Designing a minibinder against a fungal GINS protein, one change at a time

The target is a GINS subunit domain-containing protein from Polyporales, a group of fungi. GINS proteins belong to the machinery that unwinds DNA for replication. Every structure and outcome here is a computed prediction, and no binding has been measured.

The target sequence: MAGPSFIDRVRNAAADDDVPIRDDFGPILAQDIAEETSLQQLIRHWTNERHAPDILPAQEHLLGRLLDHIRKQSDDVQLLRADPDSSEEEHFRIILVQTEVERVKFVIRSYIRTRIHKIEKYAQYISATPDMHERLSQGELEHAQRAYRSRKEDWTTTSRSLLR

The site is almost entirely helical. It mixes oily residues (F6, V10, L67, I70, F92, I95, F106, I112) with many positive ones (R71, R103, K105, R109, R113) and a few acids, such as E100 and E102. The binder is an 84-residue minibinder made of short helices. At the start, its helix 1 lies along target I108 and I112, helix 2 reaches L67, I70 and K105, helix 4 runs past R103 and F106, and helix 5 covers F6 and V10.

The starting binder: SSAMYEILLNIYLNHNGGGESEEEAESFISWILEDFDEDEDEEEDEEDFEDYMINFHKKMLSKFYSEEEVEELVELIKERLRAL

Each candidate below alters the best design so far, and its changes are carried forward only if the prediction improves.

Q: The first candidate is E24S+D41P. E24 begins helix 2 near target R71, and D41 sits in helix 3 near R113. What happens when both acids go?

A: Predicted affinity is essentially unchanged, so the starting design remains the best. S24 now forms a hydrogen bond to R71, while P41 stays only loosely near R113. Neither acid had a firm contact to lose, which may be why little changes.

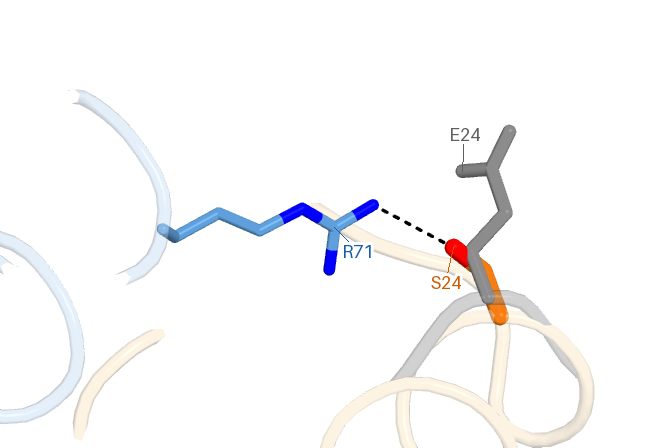
Close-up of E24S beside target R71, with the old side chain gray, the new one orange and the target blue. Here and below, any dashes link polar atoms that lie close in one sampled model; the text goes by what most predictions agree on, which may be fewer bonds.

Q: F28 in helix 2 rests on target L67, I70 and R71, and L73 in helix 5 rests on F6 and V10. What does F28Y+L73M do?

A: Computed binding holds level, and the best design so far stays. Y28 keeps all three contacts and adds hydrogen bonds to the backbone of L67 and R71. M73 keeps F6 and trades V10 for F92. Both new side chains are still largely nonpolar, which probably suits these surfaces.

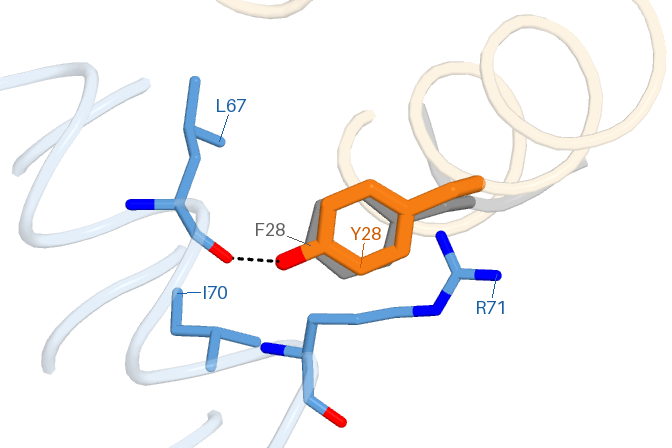
Close-up of F28Y with target L67, I70 and R71.

Q: Y52 in helix 4 hydrogen-bonds to target E102 and R109 and touches F106. D45, in the loop before it, makes only loose contacts. How does D45S+Y52F fare?

A: It is predicted to bind about as tightly as before, and is not carried forward. F52 loses both hydrogen bonds and keeps only a light touch on R109, while S45 has no steady contact. The tyrosine's polar bonds may therefore contribute little to the prediction.

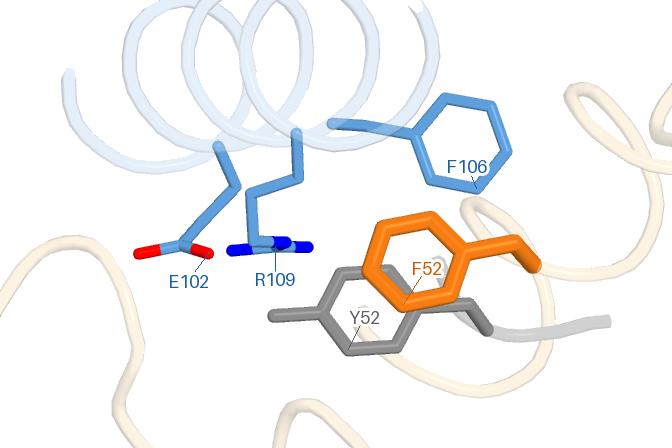
Close-up of Y52F with target E102, F106 and R109.

Q: Next comes F28V+E44M. E44 lies in the loop before helix 4, with a hydrogen bond to target S110 and a salt bridge to R113. Can both positions change character?

A: The two changes leave predicted affinity where it was, and the best design so far stands. The smaller V28 keeps only R71, and M44 gives up its polar contacts to lie against F106. A loss at one position may offset a gain at the other, but the pair cannot show that.

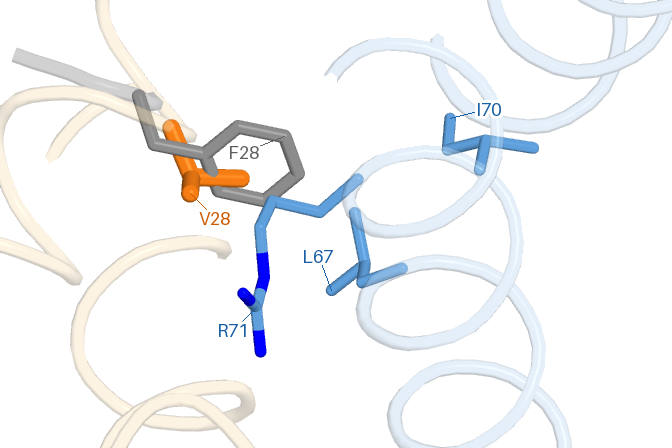
Close-up of F28V with target L67, I70 and R71.

Q: W31 in helix 2 covers target S74, V101 and K105, and E50 in helix 4 has no steady contact. What does W31F+E50D change?

A: Very little: computed binding neither rises nor falls, and the design is not adopted. F31 gives up S74 but keeps V101, K105 and the hydrogen bond from its own backbone to K105. A smaller aromatic ring seems sufficient here.

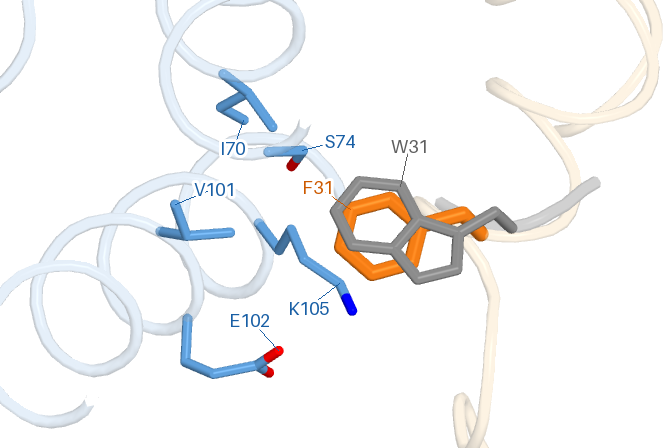
Close-up of W31F with target I70, S74, V101, E102 and K105.

Q: F36, in the loop after helix 2, lies against target R109 and R113, while E79 in helix 5 only grazes R11. What about F36L+E79H?

A: This candidate is a match for the best design so far in predicted binding, so nothing is carried forward. L36 keeps R109 but not R113, and H79 has no steady contact. An oily side chain of either kind can still cover R109, which may be enough.

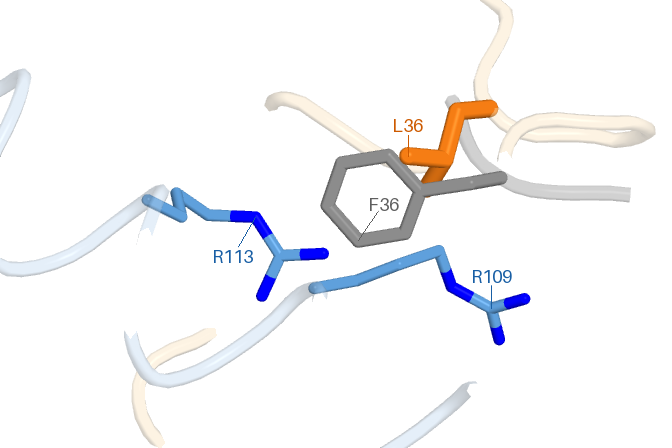
Close-up of F36L with target R109 and R113.

Q: W31F returns, now with I32V. I32 in helix 2 touches target L67, I70 and K105, and its backbone hydrogen-bonds to R109. Can both neighbors shrink together?

A: Predicted affinity again stays flat, and the best design so far is kept. F31 loses S74, and V32 keeps only L67 plus the backbone bond. Both replacements remain nonpolar, which fits the small effect.

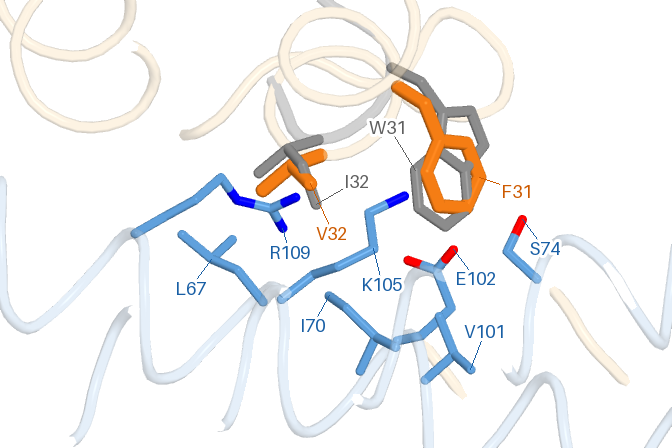
Close-up of W31F and I32V with target L67, I70, S74, V101, E102, K105 and R109.

Q: F49 in helix 4 lies on target R103 and F106. Y65, in the loop before helix 5, touches F6, F92 and I95. What does F49Y+Y65H do?

A: It is an equally good predicted binder, no better and no worse, so it is set aside. Y49 keeps both neighbors and adds a hydrogen bond to R103, while H65 holds on to F6 alone. The contacts don't show whether one change offsets the other.

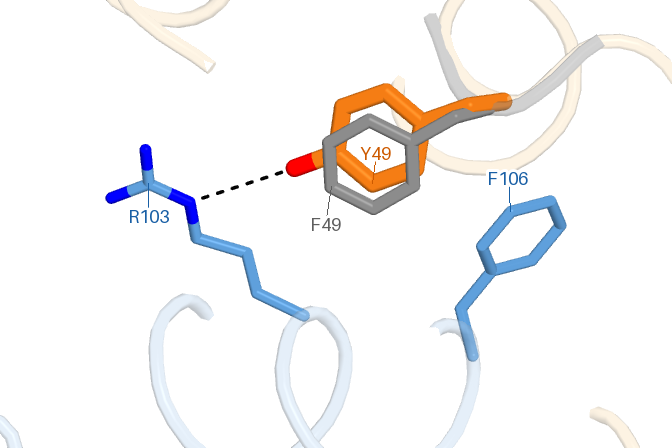
Close-up of F49Y with target R103 and F106.

Q: E46, at the start of helix 4, forms a salt bridge with target R50, and D48 makes slight contact with F106. What follows from E46D+D48G?

A: Computed binding barely moves, and the best design so far stays. D46 is one carbon shorter and loses the salt bridge, while G48 is still just within reach of F106. That salt bridge may be worth little in the prediction.

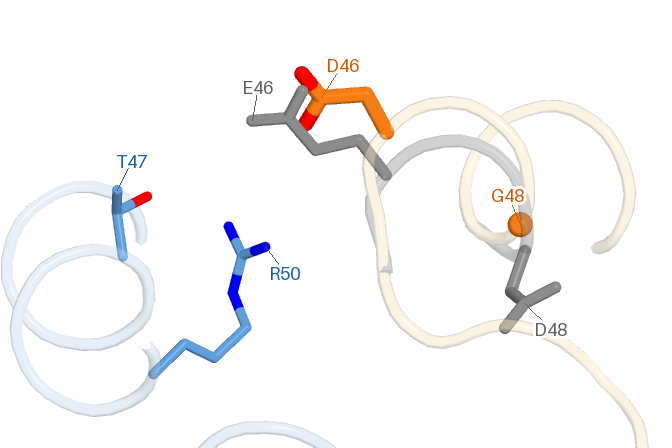
Close-up of E46D and D48G with target T47 and R50.

Q: The same stretch of helix 4 now takes E46L+F49Y. What happens when position 46 turns oily?

A: Predicted affinity is higher, and this becomes the best design so far. L46 drops the salt bridge to R50 and settles against I43, F106 and V107. Y49 stays on F106 and now meets E102, with a hydrogen bond. A nonpolar side chain probably suits the oily patch around F106, though the two changes are not separated.

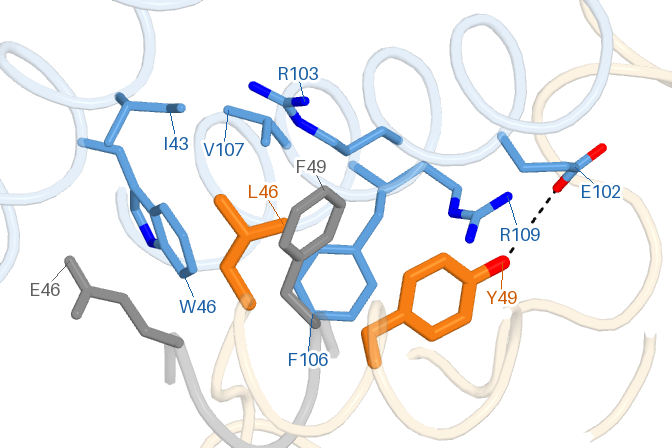
Close-up of E46L and F49Y with target I43, W46, E102, R103, F106, V107 and R109.

Q: L81 in helix 5 touches target T99, and its backbone hydrogen-bonds to R103. D41 is still only loosely placed near R113. How does D41E+L81I do?

A: It is a poorer predicted binder and is dropped. I81 and E41 have no steady contact, and L46 loses its hold on I43, F106 and V107. Leucine and isoleucine are equally oily, so polarity cannot explain the drop; the branched shape may matter, but the pair leaves this open.

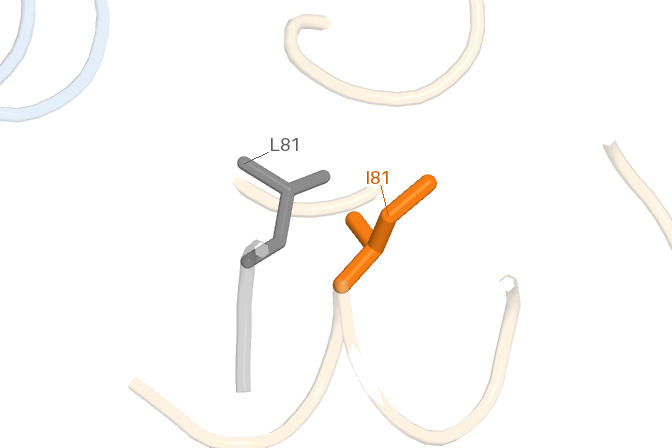
Close-up of L81I, with the old binder laid onto the new pose and no target residue near enough to be drawn.

Q: L73 now touches target F6, I7, V10 and F92, and R80, also in helix 5, lies on L96. What does L73K+R80Q do?

A: Computed binding goes down, and the best design so far is unchanged. Neither K73 nor Q80 keeps a steady contact, and L46 again comes away from its patch. A charged lysine is a poor match for the oily pocket that L73 filled, which likely contributes.

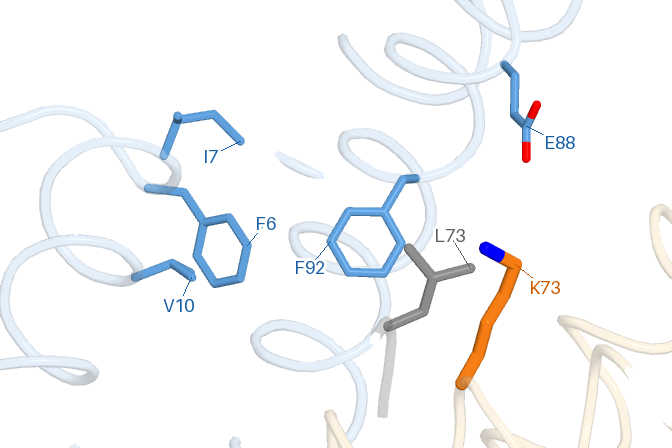
Close-up of L73K with target F6, I7, V10, E88 and F92.

Q: H15, at the end of helix 1, touches target G64 and R65. What happens with H15E+L73M?

A: Predicted binding comes out level, so neither change is kept. E15 gains a hydrogen bond to H61 but sits near E60, which carries the same charge. M73 keeps F6 and F92. The favorable and unfavorable contacts at E15 may roughly cancel.

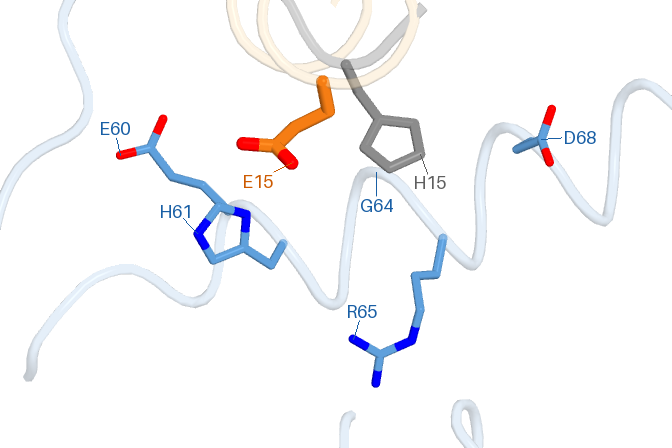
Close-up of H15E with target E60, H61, G64, R65 and D68.

Q: I32L+D41E revisits two positions. Does a differently shaped oily residue work at 32?

A: It neither strengthens nor weakens the prediction noticeably, and the best design so far remains. L32 loses L67 and I70 but keeps K105 and the backbone bond to R109. E41, like D41, makes only slight contact with R113. Position 32 seems tolerant as long as it stays oily.

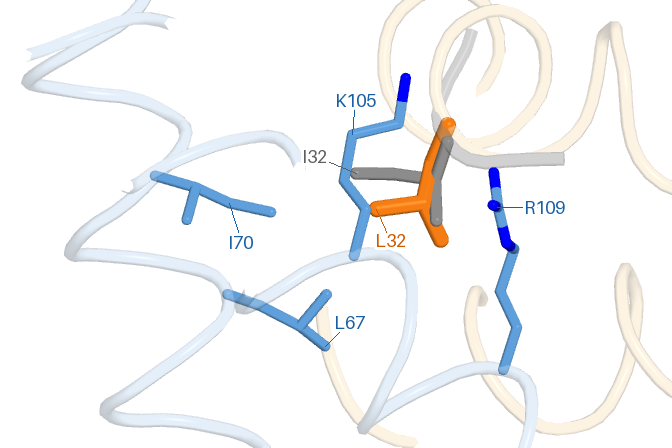
Close-up of I32L with target L67, I70, K105 and R109.

Q: E6 in helix 1 forms a salt bridge with target R146, and E44 rests on F106. What does E6Y+E44D bring?

A: The pair is predicted to bind more weakly and is not kept. Y6 moves to G139 and E142, with a hydrogen bond to the latter. D44 gains a salt bridge with R113 but leaves F106, and L46 loses I43 and V107. Less oily contact may be part of the cause, but neither change is isolated.

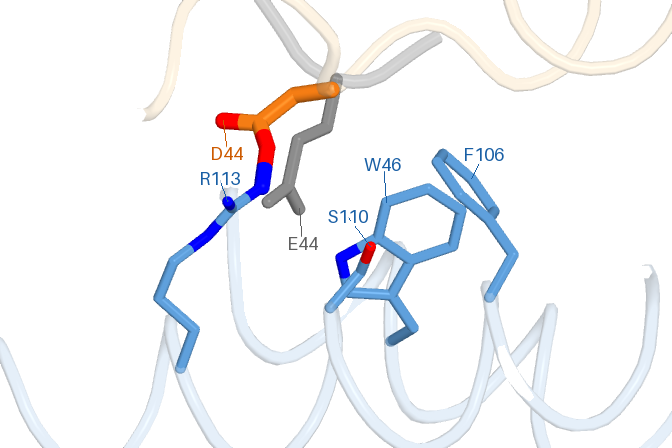
Close-up of E44D with target W46, F106, S110 and R113.

Q: F28Y returns, this time with A3T. A3, near the start of helix 1, touches target H143. Is there anything to gain?

A: No clear shift in predicted affinity appears, and the best design so far stands. T3 keeps H143 and adds I116. Y28 again keeps its three neighbors and bonds to the backbone of L67 and R71. Both sites were already well served, which may explain the flat result.

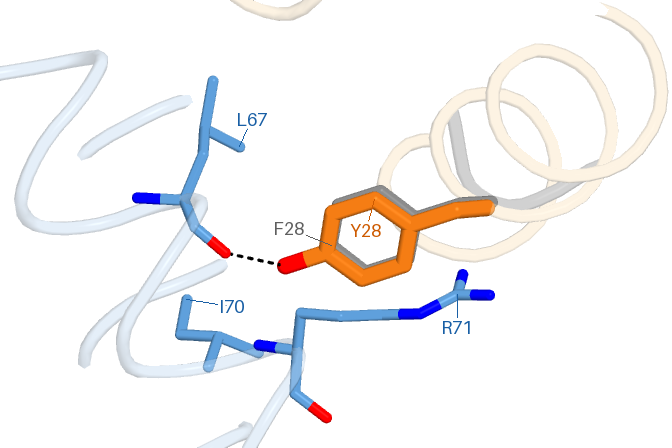
Close-up of F28Y with target L67, I70 and R71.

Q: D41E+E50D swaps acid for acid at two positions. E50 now forms a salt bridge with target R103. Can such small changes matter?

A: They do in the model: this is a better predicted binder and the new best design so far. D50 keeps the salt bridge with R103, while E41 has no steady contact. Both charges are preserved, but the listed contacts don't explain the gain.

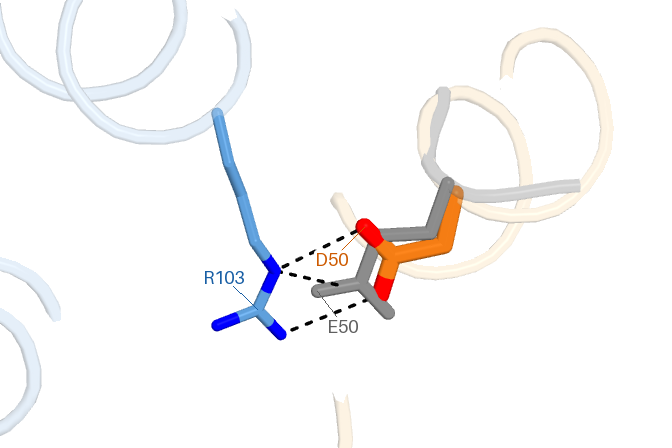
Close-up of E50D with target R103.

Q: E44M+R80F puts nonpolar side chains at two positions. E44 is now only lightly in touch with target W46, and R80 covers L96 and E100, with a salt bridge to E100. Is that bridge worth giving up?

A: Apparently so, since the pair is predicted to boost binding and becomes the best design so far. M44 lies against F106, and F80 keeps L96 and E100 without the salt bridge. E41 also gains F106 and a salt bridge with R109. Added oily surface probably helps, though credit cannot be split.

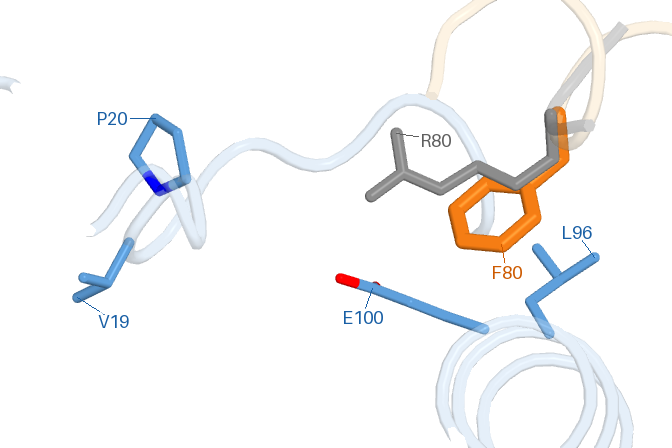
Close-up of R80F with target V19, P20, L96 and E100.

This is the best design overall, predicted to bind far more tightly than the starting one. It carries D41E, E44M, E46L, F49Y, E50D and R80F.

The final binder: SSAMYEILLNIYLNHNGGGESEEEAESFISWILEDFDEDEEEEMDLEDYDDYMINFHKKMLSKFYSEEEVEELVELIKEFLRAL

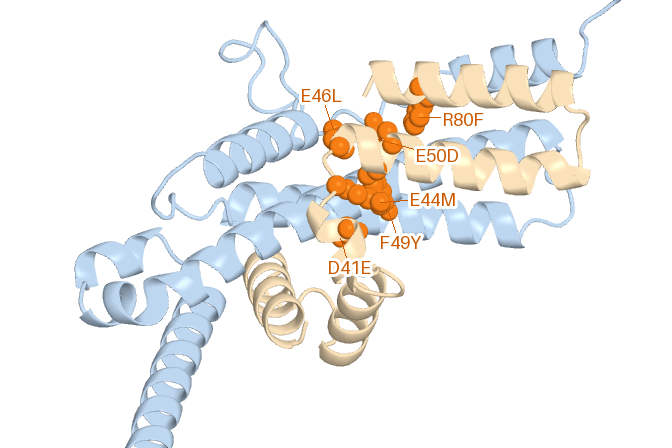
The whole final complex, target pale blue and binder pale orange, with the side chains that differ from the start as orange spheres.

What does this target want from a binder? The predictions favor oily side chains facing its oily patches. Around target F106, leucine at binder position 46 and methionine at 44 both appear in improved designs, though each arrived with a partner, and M44 made no difference in an earlier pairing. Position 73 should stay oily to fill the pocket of F6, V10 and F92: leucine and methionine both serve, while lysine came with a loss. At 80, phenylalanine over L96 and E100 looks promising. Leucine at 81 is the safer choice, since isoleucine appeared only in a weaker pair.

Charge has a place at the rim. An acid at 50 can pair with R103, and a glutamate at 41 can reach R109 and R113 in the final model. Single polar bonds look less decisive, because losing those of Y52, or the bridge from E46 to R50, cost nothing noticeable. Positions 28, 31, 32 and 36 in and just after helix 2 tolerate the nonpolar or aromatic swaps tried, so they offer room to vary but no demonstrated gain. The main things to avoid are a charged residue in the pocket at 73 and changes that pull helix 4 away from F106.